Mutating a minibinder against an ACR family protein

The target is an ACR family protein from Candidatus Tenderia electrophaga.

Target sequence: MCFSACLFLLTDAFAADALISLKDRIFEVDLAVSAAERKRGLMQRSSLAPDQGMLFVYPEPQIVSFWMKQTLIPLDILYFDAEGRLIHMFEHVQPCRITPCKTYTNKQPAQYVLELPAGSAESLSLTLGNSFEIMKP

Starting binder sequence: QDEENVEVSSADEAIDFFDELQRRYQDAWENSDSRSFELDTSLSTEEVISRFEAAAREFFEARRNGDRERQEELADSLAELAMTLEALQ

Backbone model:
Amino acid sequence: MCFSACLFLLTDAFAADALISLKDRIFEVDLAVSAAERKRGLMQRSSLAPDQGMLFVYPEPQIVSFWMKQTLIPLDILYFDAEGRLIHMFEHVQPCRITPCKTYTNKQPAQYVLELPAGSAESLSLTLGNSFEIMKP
Amino acid sequence: QDEENVEVSSADEAIDFFDELQRRYQDAWENSDSRSFELDTSLSTEEVISRFEAAAREFFEARRNGDRERQEELADSLAELAMTLEALQ
């Protein structure tokens, strides 16, 4: 993957599109900003380092449903409002191996969704209302 | 056509109808290759069901015609509409 970065405009550079701060931790996140990127998400990823994740950025607050189809690693799914405040979360979400896949849907419109390795919310002692900030250089 | 059209007149009937749609069409929408779906919850339950029925009819027509691209598009639409119906409950 790293060796073919030139073919895909340095895939690692897109894989570390931004840094975010959540509580006192910093995460290296890929950004999913286009509709196609958001639909794909973390599908087919075999691993995610403890300080890596994906930040989904929506053009406006909306209701989003996720499932864990073709997602190989367990995740925490964190929903944030337009001000970057945590409004909903699902912890220890397991890969879907047998259909029908369970869905994970926010109740209040979210402008951001952050996917982190499962257990991250617990290790951060996250509670609703906690905020993230984008630290992009 | 393989499926009958069903008219639904209330939200309670829509919940029962959704269970039947899931039994009949689960195979179709479970074939979606998308990870997430952006839902339009401004639609009424009746509008969601109407769109679902239309997409389901088109999906099975596309399957009969071997049109895999159209099948994938409709699987995404069916999944999105099913999740929208669930969210409206």
């Amino acid at each position: 993957m790293c060796f073919s970065a030139c073919l895909f405009l340095l895939t690692d550079a897109f894989a570390a599109d931004a840094l975010i701060s959540l509580k006192d931790r910093i995460f290296e996140v890929d950004l999913a900003v286009s509709a196609a990127e958001r639909k794909r998400g973390l599908m087919q990823r075999s691993s995610l380092a403890p300080d890596q994740g994906m930040l989904f950025v929506y053009p406006e607050p909306q209701i989003v449903s996720f499932w864990m189809k073709q997602t190989l690693i367990p995740l925490d799914i964190l929903y944030f409002d337009a001000e970057g405040r945590l409004i909903h979360m699902f912890e220890h979400v397991q890969p879907c191996r047998i259909t029908p896949c369970k869905t994970y849907t926010n109740k209040q419109p979210a402008q951001y969704v952050l996917e982190l390795p499962a257990g991250s919310a617990e290790s951060l002692s996250l509670t609703l209302g906690n905020s993230f900030e984008i630290m992009k250089p | 056509q393989d499926e009958e059209n069903v008219e639904v007149s209330s939200a309670d009937e829509a919940i029962d109808f959704f269970d039947e749609l899931q039994r009949r069409y689960q195979d179709a929408w479970e074939n979606s290759d998308s990870r997430s779906f952006e839902l339009d919850t401004s639609l009424s339950t009746e509008e969601v069901i109407s769109r679902f029925e239309a997409a389901a009819r088109e999906f099975f027509e596309a399957r009969r015609n071997g049109d895999r691209e159209r099948q994938e598009e409709l699987a995404d639409s069916l999944a999105e509409l099913a999740m929208t119906l669930e969210a409206l409950q």

All structures and outcomes here are computed predictions, and none has been measured.

Trial 1 combines L39F/M83F, and the pair is predicted to be harmful. The binder's Leu39, in the loop after its first strand, packs on target Ile63 and Ser65 and forms a backbone hydrogen bond with Ile63. Phe39 adds contact with target Val64 but loses that bond. In the binder's fourth helix, Phe83 meets the same target residues as Met83: Ser65, Trp67 and Thr103. The rigid rings may fit poorly, though neither can be blamed alone. The starting design remains the parent.

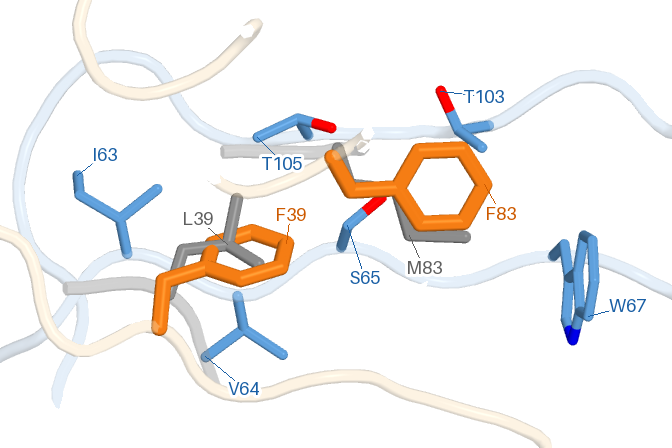
L39F/M83F near target Ile63, Ser65, Trp67 and Thr103, with old side chains in gray, new ones in orange and target residues in blue. Throughout, dashed lines are the polar contacts of just the one model drawn; the text counts only contacts that most of the models share.

Trial 2 makes F37Q, which is expected to reduce affinity sharply. Phe37, in the binder's first strand, pairs its backbone with target Ser65 and rests against target Trp67. With glutamine, no reliable bound structure emerges. A flexible, polar amide is probably a poor substitute for a ring beside tryptophan. The mutation is dropped.

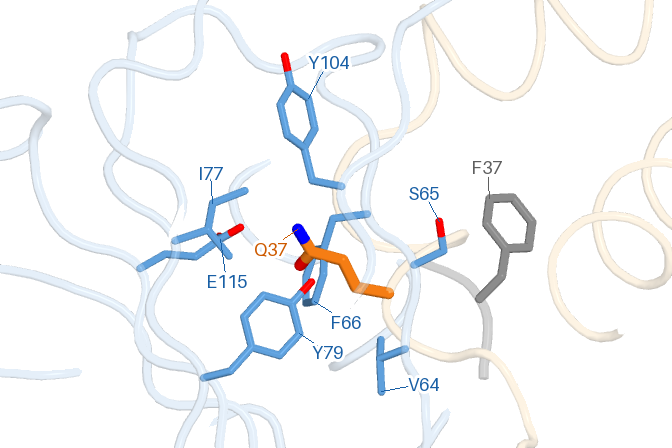
F37Q laid onto the earlier design's pose, near target Val64, Ser65 and Phe66.

In trial 3, D33Q is strongly disfavored by the calculation. The binder's loop residue Asp33 only grazes target Met43, Lys69 and Gln70, yet the variant cannot be placed on the target with confidence. Such light contacts do not explain the loss, and Asp33 stays.

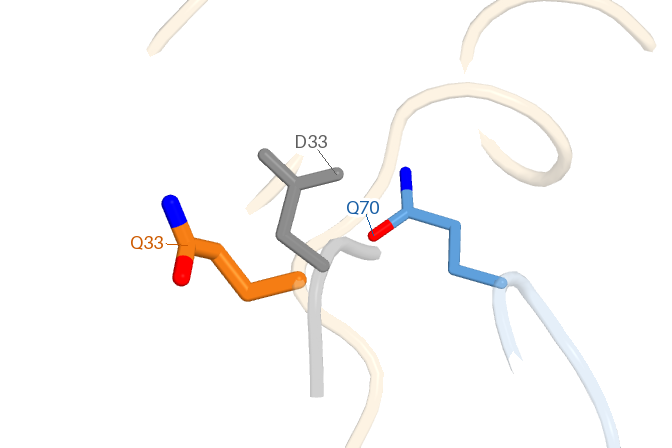
D33Q laid onto the earlier design's pose, near target Gln70.

Trial 4 introduces W29F, which outperforms the parent in silico. Trp29, in the binder's second helix, hardly reaches target Trp67, while Phe29 hydrogen bonds through its backbone to target Lys69. Binder Phe18 now packs on target Trp67, and binder Asp19 and Gln22 engage target Pro100 and Cys101, respectively. In exchange, binder Glu30 loses its contacts with target Lys69 and Thr99, and binder Asp76 its salt bridge to target Lys39. The smaller ring may let the helices settle more closely against the target. This design becomes the parent.

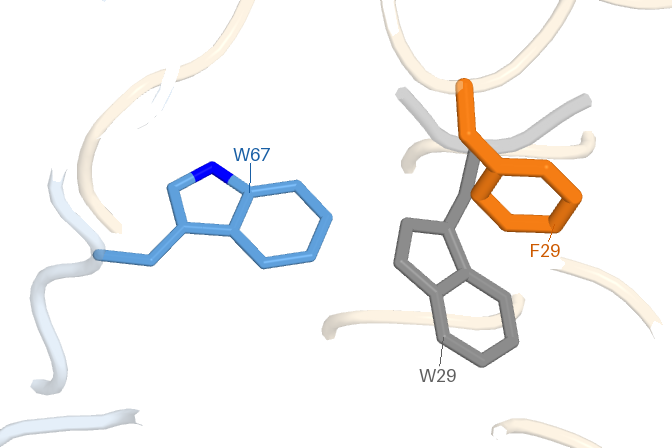
W29F beside target Trp67, with the old binder laid onto the new pose.

Trial 5, Q22N/R35Y, is expected to reduce affinity. In the binder's first helix, the shorter Asn22 still contacts target Thr99 and Pro100 but lacks the hydrogen bond Gln22 makes to the backbone of target Cys101. In the binder's loop, Arg35 forms a salt bridge with target Glu115 and hydrogen bonds to target Thr71 and the Trp67 backbone. Tyr35 keeps the backbone pairing and packs on target Phe56 and Phe66, but offers Glu115 only a neutral hydrogen bond. The lost charge could matter, as could the shorter reach at 22. Both mutations are discarded.

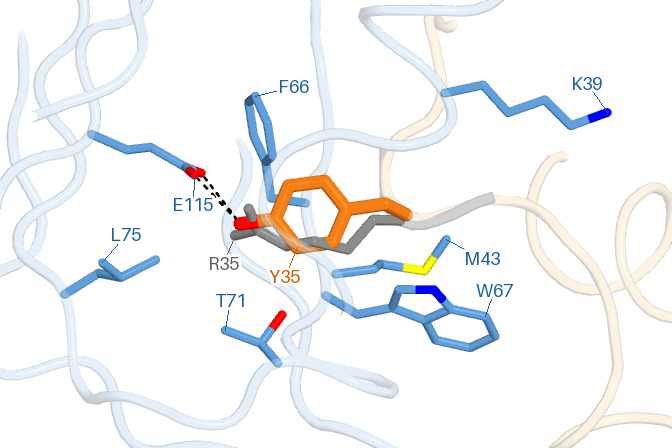
R35Y among target Lys39, Met43, Phe66, Trp67, Thr71 and Glu115.

Trial 6 reverses a charge with E30K and is predicted to be harmless. Glu30 and Lys30, in the binder's second helix, both hydrogen bond to target Gln70 through the backbone, which likely explains why charge matters little. With no gain, the parent is unchanged.

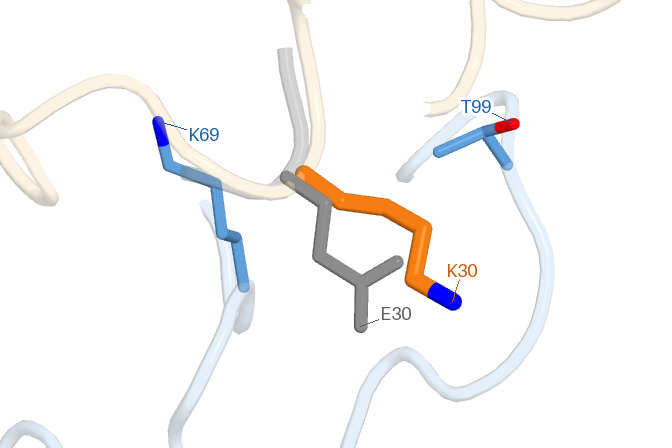
E30K near target Lys69 and Thr99.

The calculation neither favors nor disfavors L39N in trial 7. The binder's Asn39 keeps the backbone bond and packing with target Ile63, and replaces leucine's packing on target Ser65 with hydrogen bonds. A small polar side chain seems to serve as well beside this serine. Leu39 stays in the parent.

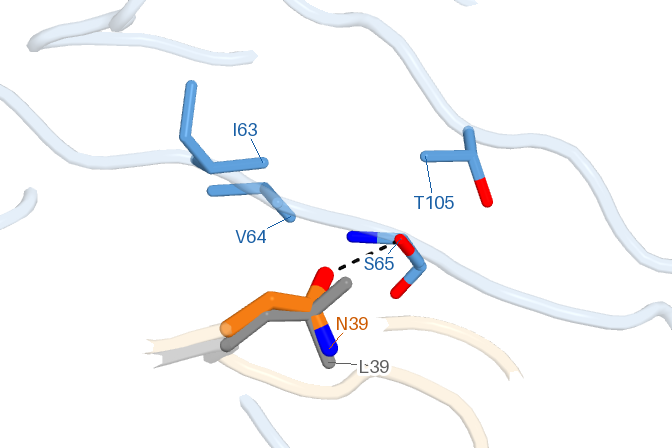
L39N beside target Ile63, Val64 and Ser65.

Trial 8 pairs D33N/E86I and is expected to leave affinity about the same. The binder's Asn33 gains a hydrogen bond to target Gln70, while Ile86, in its fourth helix, cannot make the one Glu86 forms with target Thr103. These effects may cancel, or both may be small. Since asparagine is tolerated here and glutamine was not, length may matter more than charge at 33. Neither mutation is kept.

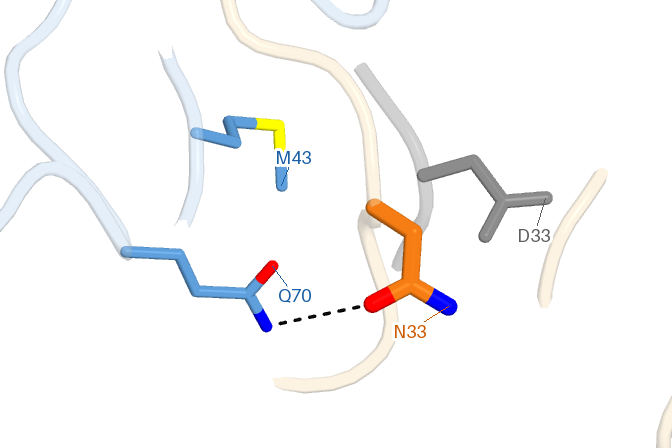
D33N near target Met43 and Gln70.

In trial 9, F37L underperforms badly in silico. The binder's Leu37 preserves the backbone pairing with target Ser65 but no longer packs on target Trp67. Hydrophobicity alone appears insufficient, perhaps because leucine lacks the reach and flat face of a ring. Phe37 is retained.

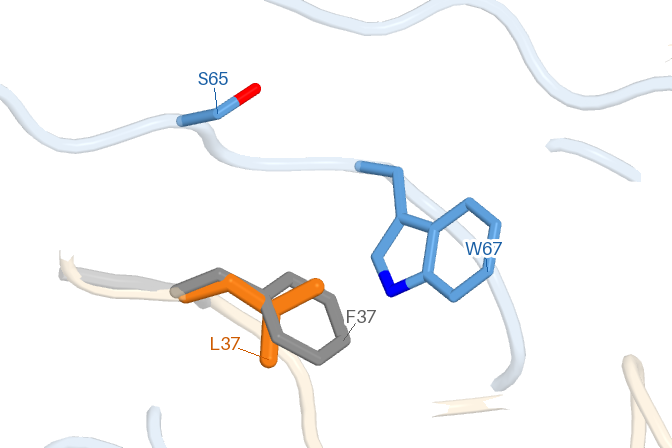
F37L beside target Ser65 and Trp67.

Trial 10 makes T41V, a mutation predicted to be harmless. Threonine and valine have nearly the same shape, and both pack on target Ile63 from this binder loop. The hydroxyl seems unimportant, but removing it brings no benefit, so the parent stands.

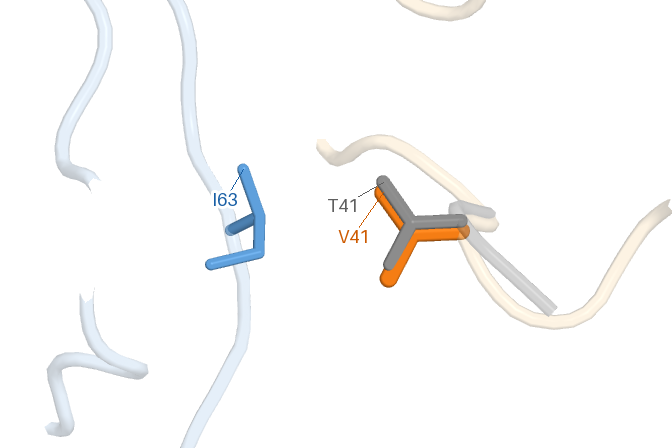
T41V beside target Ile63.

F37A, in trial 11, is predicted to be very harmful, and the variant has no dependable binding pose. Alanine leaves just a methyl group where the binder's Phe37 meets target Trp67. Together with the glutamine and leucine results, this suggests that the ring anchors the binder's strand. The mutation is rejected.

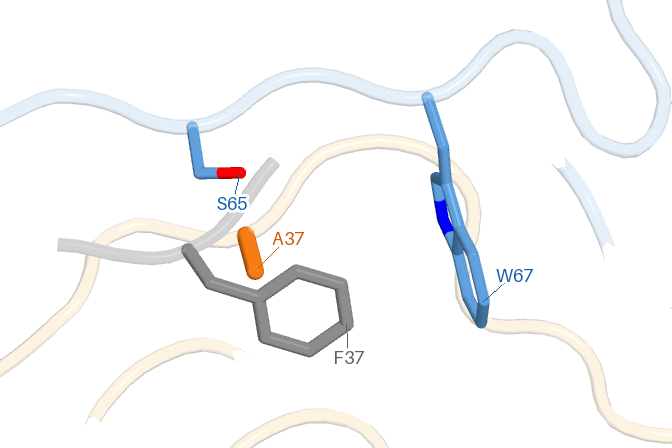
F37A near target Ser65 and Trp67.

Trial 12 introduces L39W, which the calculation strongly disfavors. The binder's Leu39 fits against target Ile63 and Ser65, whereas the tryptophan variant yields no trustworthy complex. Leucine and asparagine both fit, so excess bulk is a plausible cause, consistent with the decline when Phe39 accompanied M83F. The parent is kept.

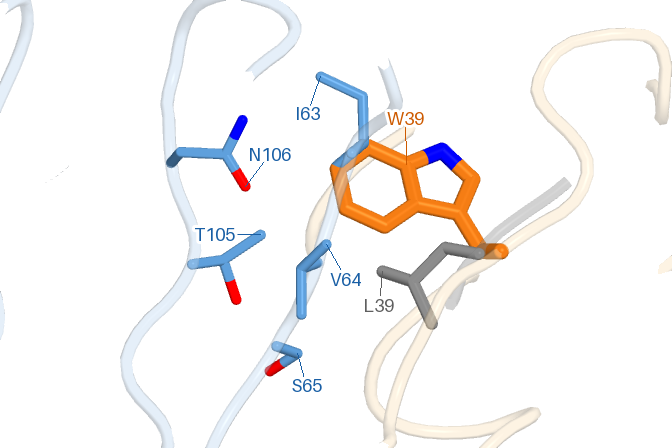
L39W laid onto the earlier design's pose, near target Ile63, Val64, Ser65 and Thr105.

In trial 13, E38W is expected to reduce affinity greatly. Glu38, in the binder's first strand, forms a salt bridge with target Arg38 and packs on target Tyr58 and Gln62. Trp38 loses both Arg38 and Tyr58, lying instead against target Pro59 and Gln62 and hydrogen bonding to the latter. The large ring may not fit where glutamate sits, and it is not carried forward.

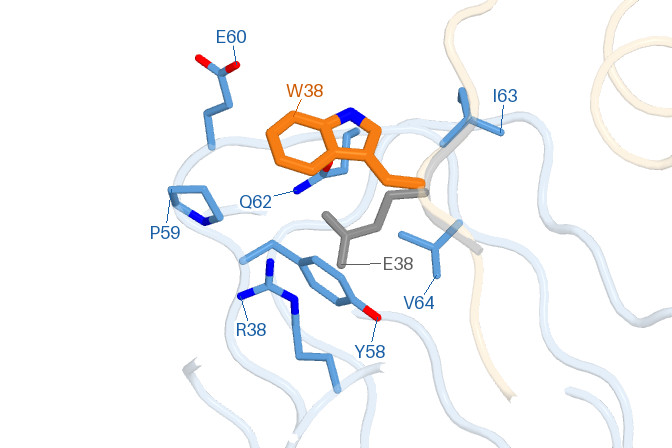
E38W near target Arg38, Tyr58, Pro59 and Gln62.

Trial 14 combines E30W/L39V, and the pair is predicted to be helpful. The binder's Trp30 keeps the backbone bond to target Gln70 and spreads its ring over target Lys69, Gln70, Cys96, Arg97 and Ile98. Binder Gln26 now packs on target Ile98 as well. The binder's Val39 holds on to target Ile63 but gives up Ser65, and binder Arg35 loses its bond to target Thr71. Burying surface that neither glutamate nor lysine covered at 30 is an appealing explanation, but neither mutation is tested alone. Both enter the parent.

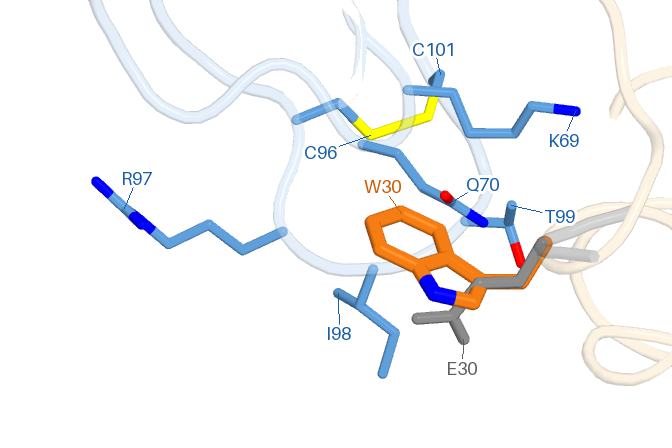
E30W against target Lys69, Gln70, Cys96, Arg97 and Ile98.

Trial 15, F37Y, performs on a par with the parent in silico. The binder's Tyr37 keeps both the backbone pairing with target Ser65 and the packing on target Trp67. This supports the idea that the position needs an aromatic ring. The hydroxyl adds no evident benefit, so Phe37 remains.

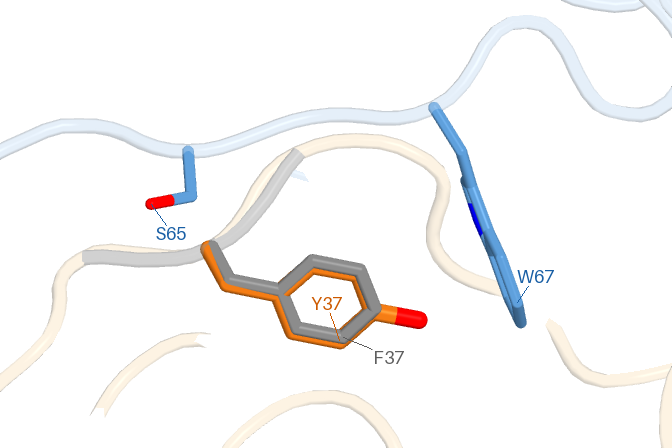
F37Y beside target Ser65 and Trp67.

In trial 16, E38L is predicted to be harmless. The binder's Leu38 gives up the salt bridge with target Arg38 but still packs on target Tyr58 and adds Gln62. The charge therefore seems dispensable, and the trouble with tryptophan more likely comes from its size or the lost Tyr58 contact. The parent keeps Glu38.

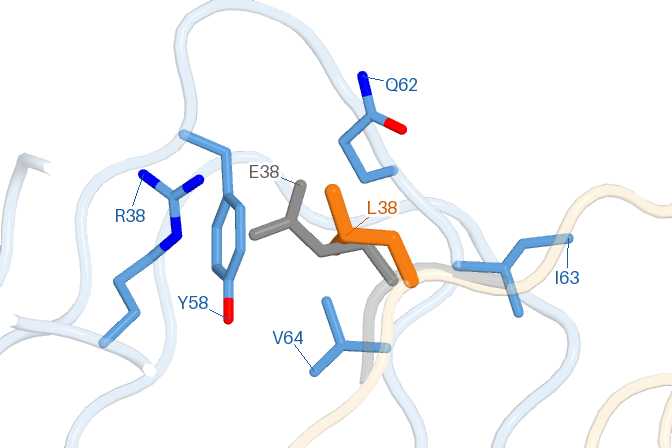
E38L near target Arg38, Tyr58 and Gln62.

Trial 17 makes S32R, which underperforms by a wide margin in silico. The binder's loop residue Ser32 hydrogen bonds to target Lys69 through both backbone and side chain. Arg32 loses these bonds and merely brushes target Met43, Gln44 and Gln70. A long, positive side chain probably suits neither the space nor the nearby lysine. Ser32 stays.

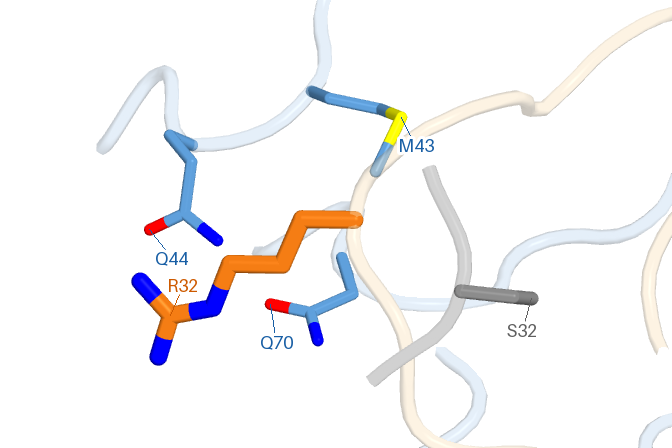
S32R near target Met43, Gln44 and Gln70, with the old binder laid onto the new pose.

S34D, in trial 18, is expected to have little effect on affinity. Like Ser34, the binder's Asp34 bonds to target Trp67 through its loop backbone, and it adds packing and a salt bridge with target Lys39. The cost of stripping water from the charges may offset their attraction. The mutation is not adopted.

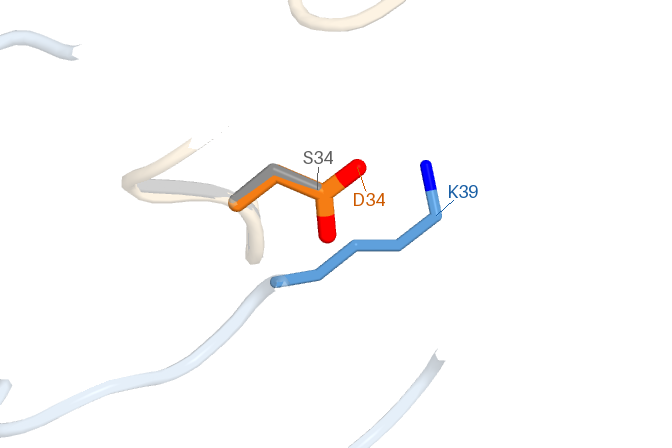
S34D beside target Lys39.

Trial 19 introduces S36M, which is favored by the calculation. Ser36, in the binder's first strand, hydrogen bonds to the backbone of target Arg38. Met36 trades that bond for packing on target Arg38, Phe56 and Phe66, while preserving the backbone pairing with target Lys39. Its flexible, nonpolar side chain likely covers an aromatic patch that serine leaves largely open. This design becomes the parent.

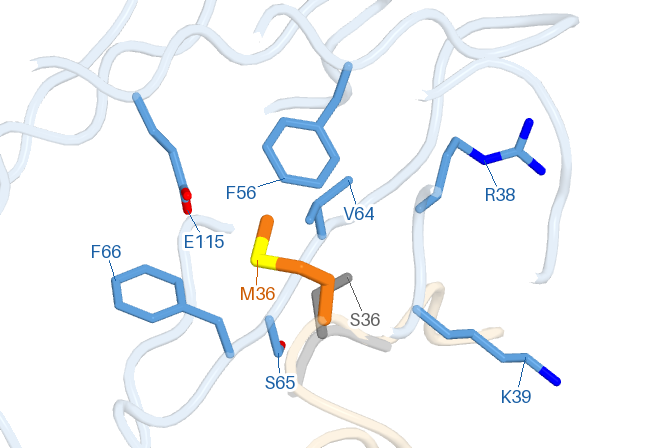
S36M among target Arg38, Lys39, Phe56 and Phe66.

The best design carries W29F/E30W/S36M/L39V. It has a confidently modelled interface and is predicted to bind far better than the starting design.

Final binder sequence: QDEENVEVSSADEAIDFFDELQRRYQDAFWNSDSRMFEVDTSLSTEEVISRFEAAAREFFEARRNGDRERQEELADSLAELAMTLEALQ

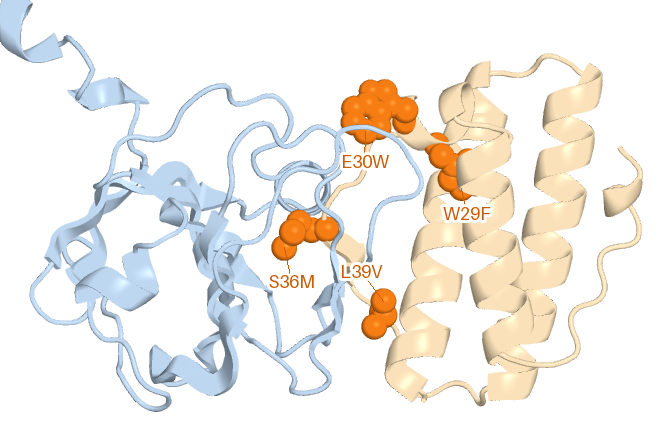
The final complex, with the target in pale blue, the binder in pale orange and side chains that differ from the start as orange spheres.

The predictions favor a binder whose residues 35 to 39 pair their backbone with target Ile63, Ser65, Trp67 and Lys39. Along this stretch, they favor phenylalanine or tyrosine at 37 against target Trp67, and methionine at 36 against target Phe56 and Phe66. Position 38 accepts glutamate or leucine beside target Tyr58, and 39 accepts leucine, asparagine or valine beside target Ile63. Arg35, paired with target Glu115, appears worth keeping, although it was only replaced together with Gln22.

Elsewhere on the binder, the calculation prefers phenylalanine to tryptophan at 29 and serine to arginine at 32, next to target Lys69. Trp30, lying across target Cys96 to Ile98, is favored in combination with Val39. Binder Gln22 and Met83 complete the modelled interface near target Pro100 and Trp67, though their separate contributions are unknown.

The predictions argue against losing the ring at binder position 37, placing tryptophan at 38 or 39, and putting arginine at 32 or glutamine at 33. On this target, added hydrogen bonds and salt bridges do not reliably help, and well-fitted nonpolar packing on a preserved backbone pairing looks more promising.